Reshaping a minibinder for a Microbacterium collagen-like protein

The surface this binder covers consists of a few strands and the loops beside them, with hydrophobic side chains, charged groups and exposed backbone close together. It belongs to a collagen-like protein from Microbacterium, and the binder is a helical chain of 72 residues. All structures and binding effects described here come from computer prediction, not from experiment.

Target sequence: MEELRDQNGHVVGWIEDDRLRSLDGNVVGWLVLDDLVYSLRGQHVGWYEDGQFWDLNGRVVVFTQGATGGPAKPGLSGVPGTPGLSGVPGRPGLSGVHGKPGYSGSWSSQDWESYLSARS

Starting binder: SFAELAAKSPAFKGAMSIYEYKLAKLERELAAATGEEERDALRRKIRSLAPDLMREFLEVNPEFAEAKRREQ

Predicted structure:
């Protein structure tokens, strides 16, 4: 599993294979074809590229330690203990892919939870 | 028929959108690749993309699987 950090450097979620998880280990979304980000409701919400998660406006929601480009990254807080992992829910039908925006050097107004709650 | 179901299905349109996105990305990678081993790997991925996505689509959408069987 790889930790996902917000703009303050705090771990807020995880990547486990193609599953995106909340801090407490619940599946909250998926990676499809390695770079398409889908919510639990099957909505396309962004892209995982350059070590970070981009929203539909081309702003960064969260990043991994390997991130390149995008906004300046903060100092990193400590890594919390690994959570217990919930079961993987069945995957819904997936919506169409949005047109990719220009990527910016800005942080998204969405946090990890709102990004993956669809429609935000 | 399969074609009739596909024409009015948001799920099929979504699947086509995903296919078109990934195909375009793989074709750009192939155009930029210089090693023949890398190029062969990309060609295999491109060739398998549509059948792999169709298989996944049919697993989730049994009405399409049934229509496809009836057309055999």
């Amino acid at each position: 599993m790889e930790e996902l950090r917000d703009q303050n450097g705090h771990v807020v979620g995880w990547i486990e294979d193609d599953r995106l998880r909340s801090l407490d280990g619940n599946v909250v979304g998926w990676l499809v074809l390695d770079d398409l980000v889908y919510s639990l409701r099957g909505q396309h919400v962004g892209w995982y590229e350059d070590g970070q998660f981009w929203d539909l406006n081309g702003r960064v929601v969260v990043f991994t330690q390997g991130a390149t480009g995008g906004p300046a990254k903060p100092g990193l807080s400590g890594v919390p203990g690994t959570p217990g992992l919930s079961g993987v829910p069945g995957r819904p039908g997936l919506s169409g892919v949005h047109g990719k925006p220009g990527y910016s050097g800005s942080w998204s107004s969405q946090d990890w939870e709102s990004y993956l709650s669809a429609r935000s | 028929s399969f074609a009739e179901l596909a024409a009015k299905s948001p799920a099929f349109k979504g699947a086509m959108s995903i296919y078109e996105y990934k195909l375009a990305k793989l074709e750009r990678e192939l155009a930029a690749a210089t090693g023949e081993e890398e190029r062969d790997a990309l060609r295999r991925k491109i060739r398998s993309l549509a059948p792999d996505l169709m298989r996944e689509f049919l697993e989730v959408n049994p009405e399409f699987a049934e229509a496809k069987r009836r057309e055999q």

At the start, the binder's second helix lays Ser17, Ile18, Tyr21, Lys22 and Lys25 against the target, while Glu56 reaches it from the third helix. Every replacement is in the binder, and each mutant is built from and compared with the best design so far.

Would Ile18Trp be worth keeping for predicted binding? No, modelled binding declines. Ile18 nestles among the target's Leu33, Leu36, Leu94 and Val97, whereas the tryptophan mutant cannot be placed reliably on the target. The large indole ring probably overfills this hydrophobic patch, so isoleucine stays.

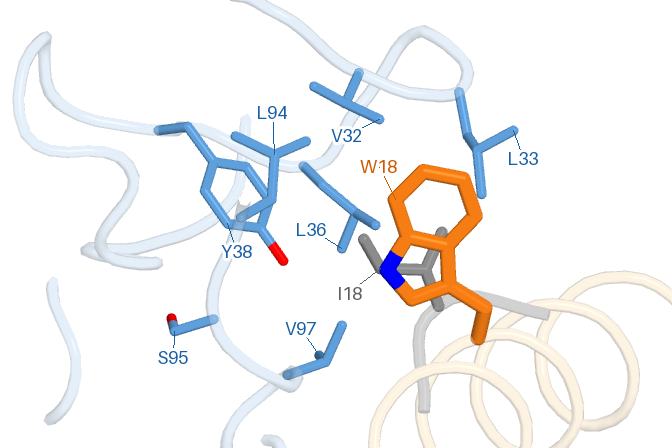
Ile18Trp near the target's Leu33, Leu36, Leu94 and Val97, with the old side chain gray, the new one orange and target residues blue. In every panel, a dashed line is a polar contact in that particular model; the text counts only contacts that most of the models share.

Could Tyr21Leu/Glu56Asp cost the binder some of its predicted grip? Yes, the modelled grip loosens, and the binding position becomes uncertain. Tyr21 hydrogen-bonds to the target's Asp35 and rests against Leu36, Trp47 and Val97, while Glu56 forms a salt bridge with the target's Arg91. Leucine cannot make that hydrogen bond and aspartate has a shorter reach, so either could be responsible.

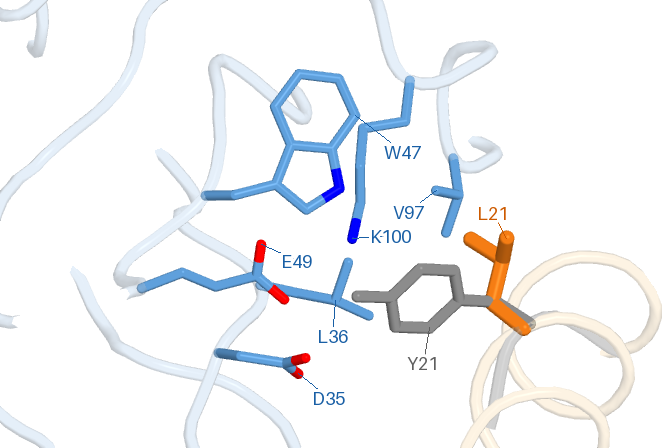
Tyr21Leu, laid onto the earlier design's pose, with the target's Asp35, Leu36, Trp47 and Val97.

How would you characterise the computed outcome of Ile18Leu/Lys22Gly? Predicted binding is greatly improved, and both replacements are carried forward. Leu18 keeps the target's Leu33 and reaches Val32, leaving its other partners. Gly22 only grazes Leu33, and the hydrogen bond from Lys22 to that residue's backbone is now made by the binder's Lys25. Tyr21 loses the target's Trp47, and Lys25 its salt bridge to the target's Glu49. Removing the lysine side chain may let the helix settle better, though this pair alone cannot assign the credit.

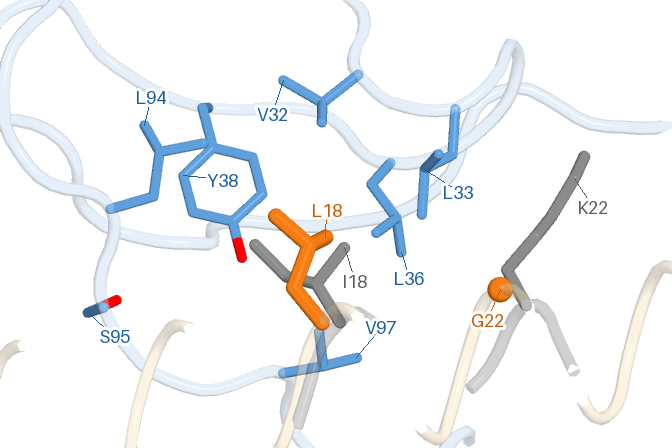
Ile18Leu/Lys22Gly beside the target's Val32, Leu33 and Leu36.

Does the model favour or disfavour Leu18Ile/Gly22Asn? It strongly disfavours the pair. Ile18 touches the target's Leu33 and Leu94, and Asn22 presses on Leu33, which glycine hardly reached. Farther away, the binder's Glu56 loses its salt bridge to Arg91. A side chain at 22 may nudge the binder out of position, and the pair is dropped.

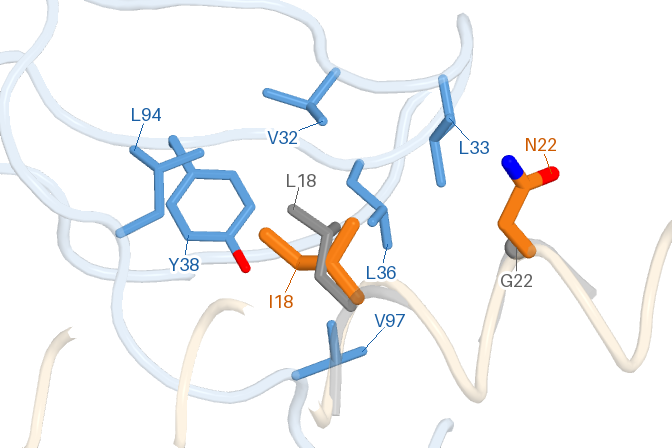
Leu18Ile/Gly22Asn with the target's Val32, Leu33 and Leu94.

If Tyr21Arg/Val60Ile were adopted, would predicted binding benefit? No, it declines sharply, and no dependable complex emerges. Arginine could in principle pair with the target's Asp35, but it lacks the ring that Tyr21 sets against Leu36 and Val97. Val60, on the third helix, only brushes the target's Arg91 and Gly93, so losing the tyrosine is the likelier cause.

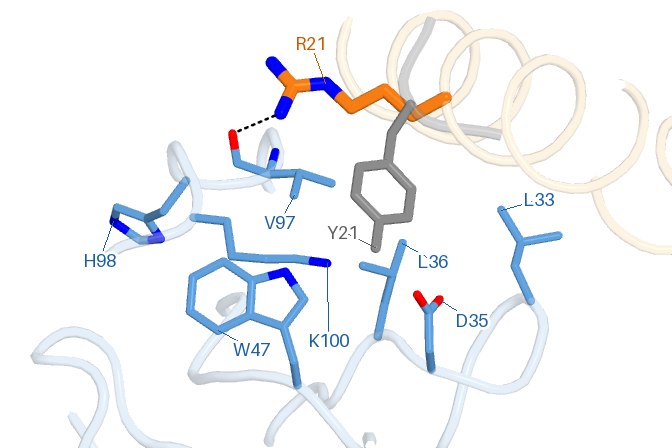
Tyr21Arg among the target's Asp35, Leu36, Trp47 and Val97.

Might Leu18Ile alone weaken the modelled grip? No, the predicted grip tightens, and this becomes the best design so far. Ile18 keeps leucine's partners on the target, Val32 and Leu33, and adds Leu36, Tyr38 and Leu94, while Tyr21 regains Trp47. Isoleucine's branching apparently fits the patch better.

This mutant also separates the earlier pairs. It differs from the starting binder only by Lys22Gly, so glycine accounts for that large predicted gain. It differs from Leu18Ile/Gly22Asn only at 22, so asparagine accounts for that large predicted loss.

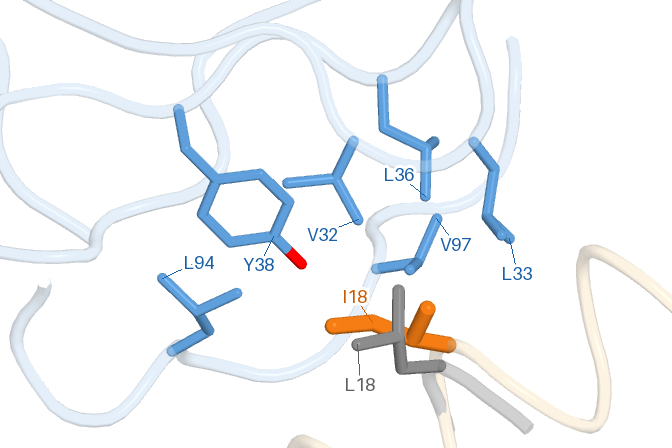
Leu18Ile with the target's Val32, Leu33, Leu36, Tyr38 and Leu94.

What is the predicted binding outcome of Ser17Phe/Tyr21Ile? It is severely impaired, with no trustworthy placement of the binder. Ser17 lies against the target's Gly96 and hydrogen-bonds to the backbone of Val97. Phenylalanine brings bulk and no hydroxyl to that spot, while isoleucine removes both the ring and the bond to Asp35 at position 21. Either change could upset the fit.

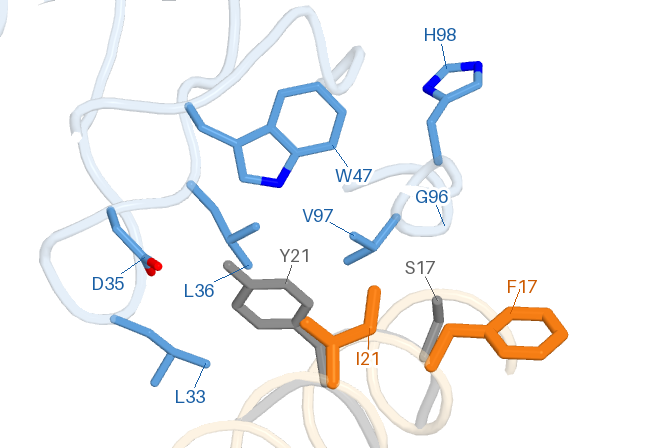
Ser17Phe/Tyr21Ile, laid onto the earlier design's pose, near the target's Asp35, Trp47, Gly96 and Val97.

Does Tyr21Met help or hinder binding in the model? It greatly hinders predicted binding, and the binder has no well-defined position. Methionine is hydrophobic and flexible, but offers neither a flat ring for the target's Leu36, Trp47 and Val97 nor a hydroxyl for Asp35. As the only replacement, it shows that losing this tyrosine can be enough to undo the modelled interface.

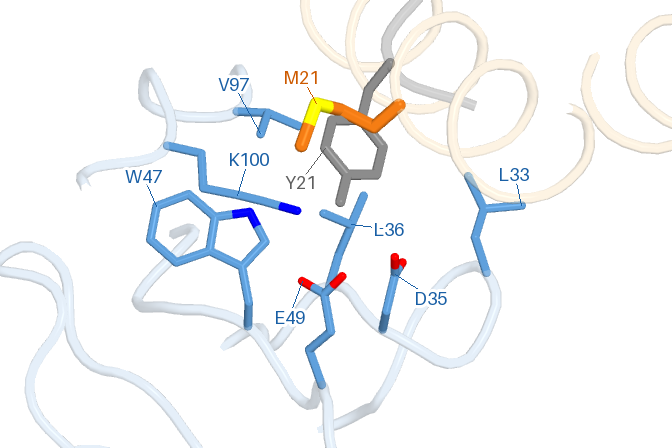
Tyr21Met facing the target's Asp35, Leu36, Trp47 and Val97.

Would Lys25Arg/Glu56Thr earn a place on the strength of predicted binding? No, computed binding declines. Arg25 preserves lysine's salt bridge to the target's Asp35, leans on Leu33 and hydrogen-bonds to its backbone. Thr56, short and uncharged, loses the bridge to Arg91 and makes no lasting contact. That loss seems the likelier cause, though arginine is not tested alone.

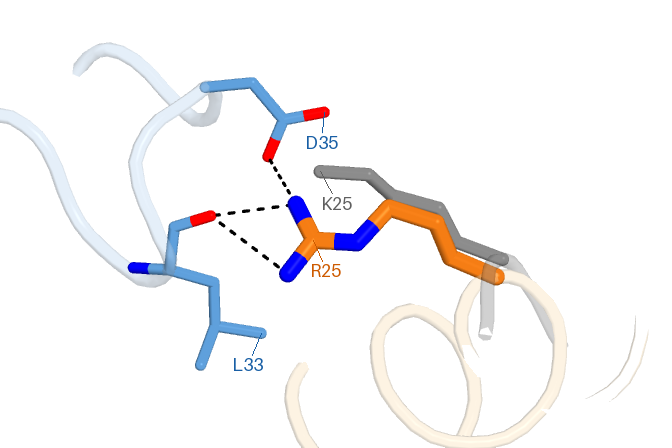
Lys25Arg next to the target's Leu33 and Asp35.

Could Gly14Ala/Glu59Arg loosen the predicted hold on the target? No, the modelled hold tightens, and both replacements join the best design so far. On the second helix, Gly14 merely skims the target's Leu94, Ser95 and Gly96, whereas Ala14 sits against Ser95. On the third, Glu59 has no consistent partner, whereas Arg59 hydrogen-bonds to the backbone of the target's Arg91. Ile18 gains Val97 but loses Val32 and Leu36, and Ser17 loses its packing against Gly96. Alanine may also steady the helix, and either replacement could supply the benefit.

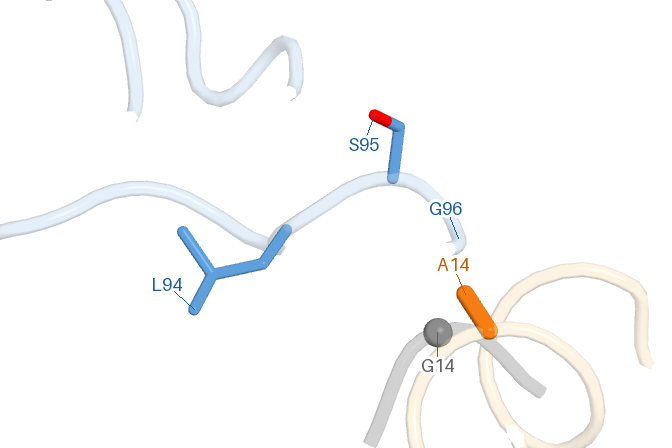
Gly14Ala beside the target's Leu94, Ser95 and Gly96.

How does Tyr21Leu/Leu49Trp fare in predicted binding? It is badly impaired, and the model finds no convincing arrangement. Leucine again removes the tyrosine's ring and its bond to the target's Asp35. Leu49, on the binder's third helix, lies just within reach of the target's Leu33. Tryptophan might crowd that edge, but the change at 21 could explain the result by itself.

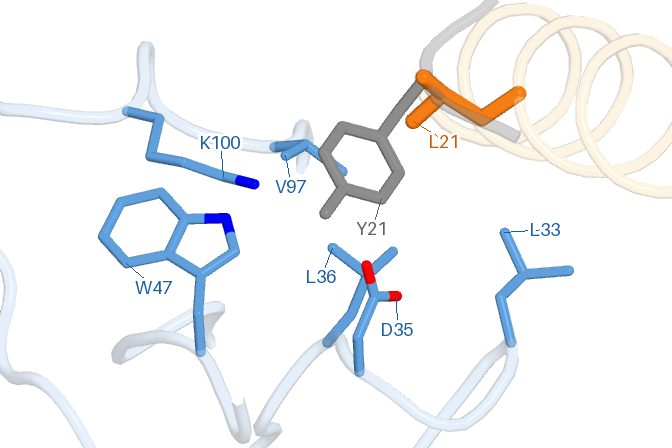
Tyr21Leu with the target's Asp35, Leu36, Trp47 and Val97.

Does Lys8Gly/Ala41Arg favour or disfavour modelled binding? Neither, it seems. Position 8 is on the first helix and 41 on the third, and neither holds a contact with the target before or after. With no clear predicted gain, the pair is not kept.

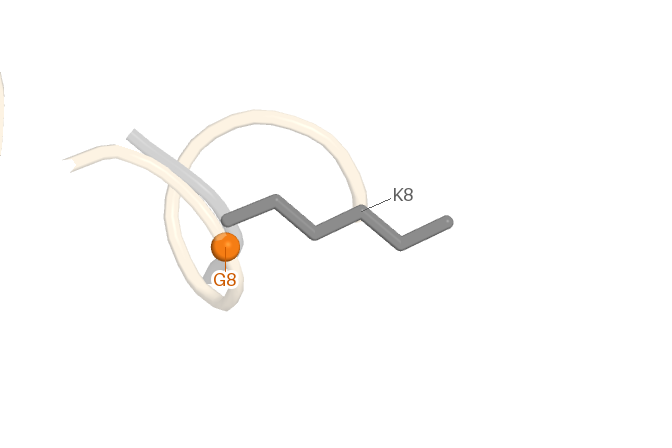
Lys8Gly, with no target residue close enough to draw.

If Arg47Glu/Ala50Glu were adopted, would predicted binding profit? Not especially, as it barely changes. The binder's third helix becomes more negative, but the old and new side chains all stay clear of the target. The added charge appears to matter little here, and the best design so far stands.

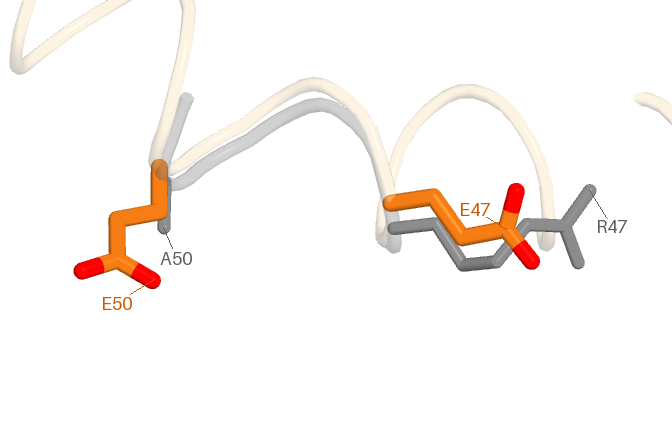
Arg47Glu/Ala50Glu, with no target residue near enough to be shown.

Could Lys25Met/Glu56Tyr cost the binder some of its computed grip? Yes, the predicted grip loosens greatly. Met25 still touches the target's Asp35 but forms neither the salt bridge nor the hydrogen bond to the Leu33 backbone. Tyr56 trades its position's salt bridge for packing against the target's Arg91 and Leu94 and a hydrogen bond to the Pro92 backbone. Tyr21 gains a bond to the target's Lys100, while Arg59 loses its bond to Arg91. The new contacts apparently cannot repay the lost charge pairs.

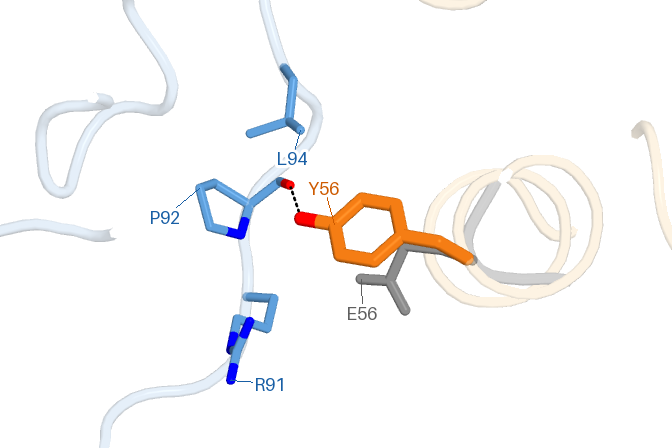
Glu56Tyr against the target's Arg91, Pro92 and Leu94.

How would you describe the modelled effect of Ala14Tyr/Ile18Val? Predicted binding is impaired. Tyr14 extends alanine's contact with the target's Ser95 to Gly96, while the shorter Val18 keeps Leu33 and Val97 but loses Leu94. An underfilled hydrophobic patch is a plausible cause, though the bulk at 14 may also contribute.

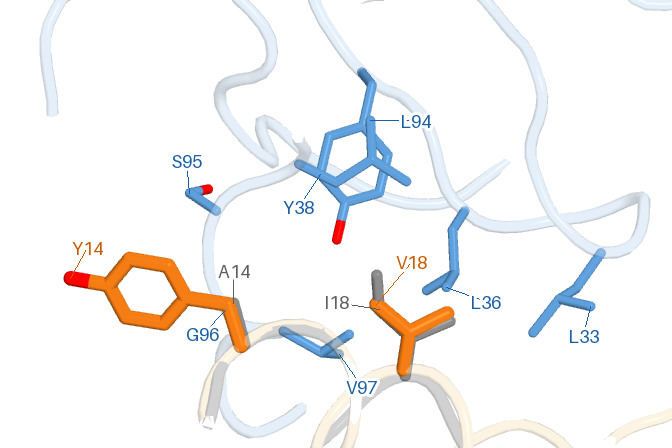
Ala14Tyr/Ile18Val with the target's Leu33, Leu94, Ser95, Gly96 and Val97.

Do the predictions favour Ile18Phe/Glu56Tyr or disfavour it? They strongly disfavour it and leave the binding position unresolved. Phenylalanine puts a rigid ring where isoleucine fits among the target's Leu33, Leu94 and Val97, recalling the tryptophan mutant. Tyrosine also removes the charge that pairs with Arg91, so both may do harm.

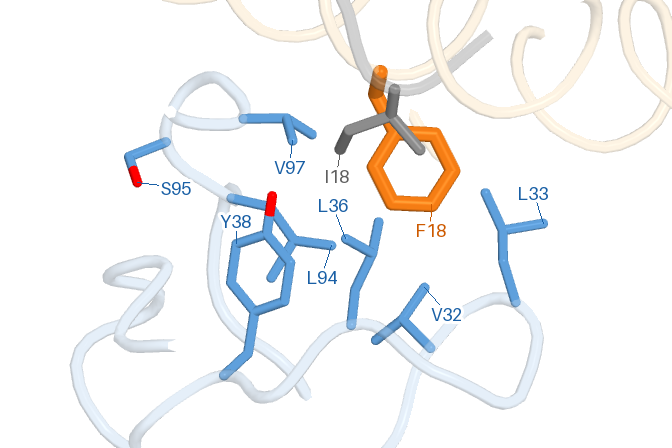
Ile18Phe amid the target's Leu33, Leu36, Leu94 and Val97.

Would Tyr21Phe/Leu49Phe be worth keeping for modelled binding? No, predicted binding falls steeply. The binder moves to a different position, where neither phenylalanine keeps hold of the target. Phe21 lacks only tyrosine's hydroxyl, which suggests that the bond to the target's Asp35 matters. However, the added bulk at 49, formerly beside the target's Leu33, could also drive the move.

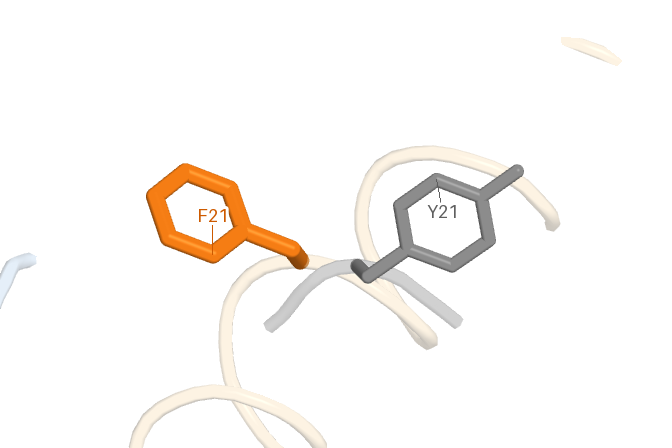
Tyr21Phe, with the old binder laid onto the new pose and no target residue close enough to draw.

Might Glu56Met slacken the predicted grip? Yes, the modelled grip loosens. Methionine has a similar reach to glutamate but no charge, and it gives up the salt bridge with the target's Arg91 for a faint touch on Leu94. The binder's Arg59 also loses its bond to the Arg91 backbone, suggesting that Glu56 helps hold this loop within reach.

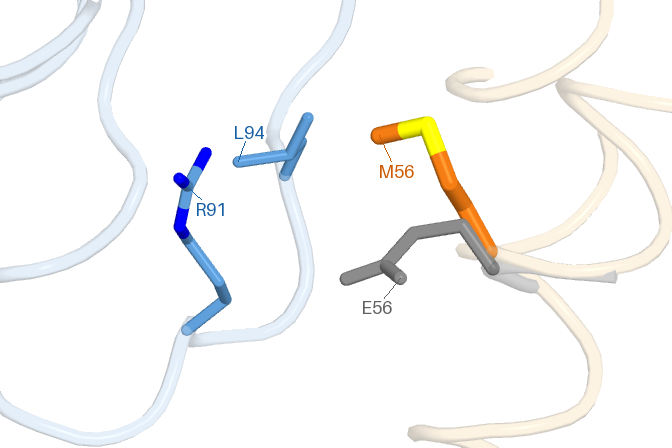
Glu56Met near the target's Arg91 and Leu94.

The best design overall carries Gly14Ala/Lys22Gly/Glu59Arg. It is predicted to bind far better than the starting binder, and its interface is modelled with confidence.

Final binder: SFAELAAKSPAFKAAMSIYEYGLAKLERELAAATGEEERDALRRKIRSLAPDLMREFLRVNPEFAEAKRREQ

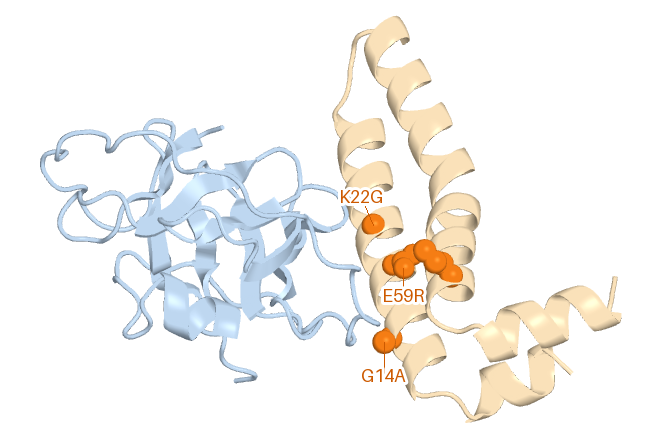
The whole final complex, with the target pale blue, the binder pale orange and the side chains that differ from the start as orange spheres.

For this target, the predictions favour an interface built around the binder's second helix. Tyr21 bonds to the target's Asp35 and covers Leu36, Trp47 and Val97, and every mutant lacking it fares worse. Position 18 prefers isoleucine against the target's Leu33, Leu94 and Val97, and position 22 does best as glycine beside Leu33. Lys25 supplies a positive charge for Asp35 and a bond to the Leu33 backbone. Along the target's loop, the favoured design sets the small Ala14 against Ser95 and bonds Ser17 to the Val97 backbone, though neither is tested alone.

On the third helix, the predictions favour glutamate at 56 to pair with the target's Arg91, accompanied by Arg59 bonding to that residue's backbone and Val60 resting on Pro92. They argue against aromatic bulk at 18, lysine or asparagine at 22, replacing Tyr21, and trading the salt bridges for neutral packing. The replacements tried away from the interface bring no clear predicted gain.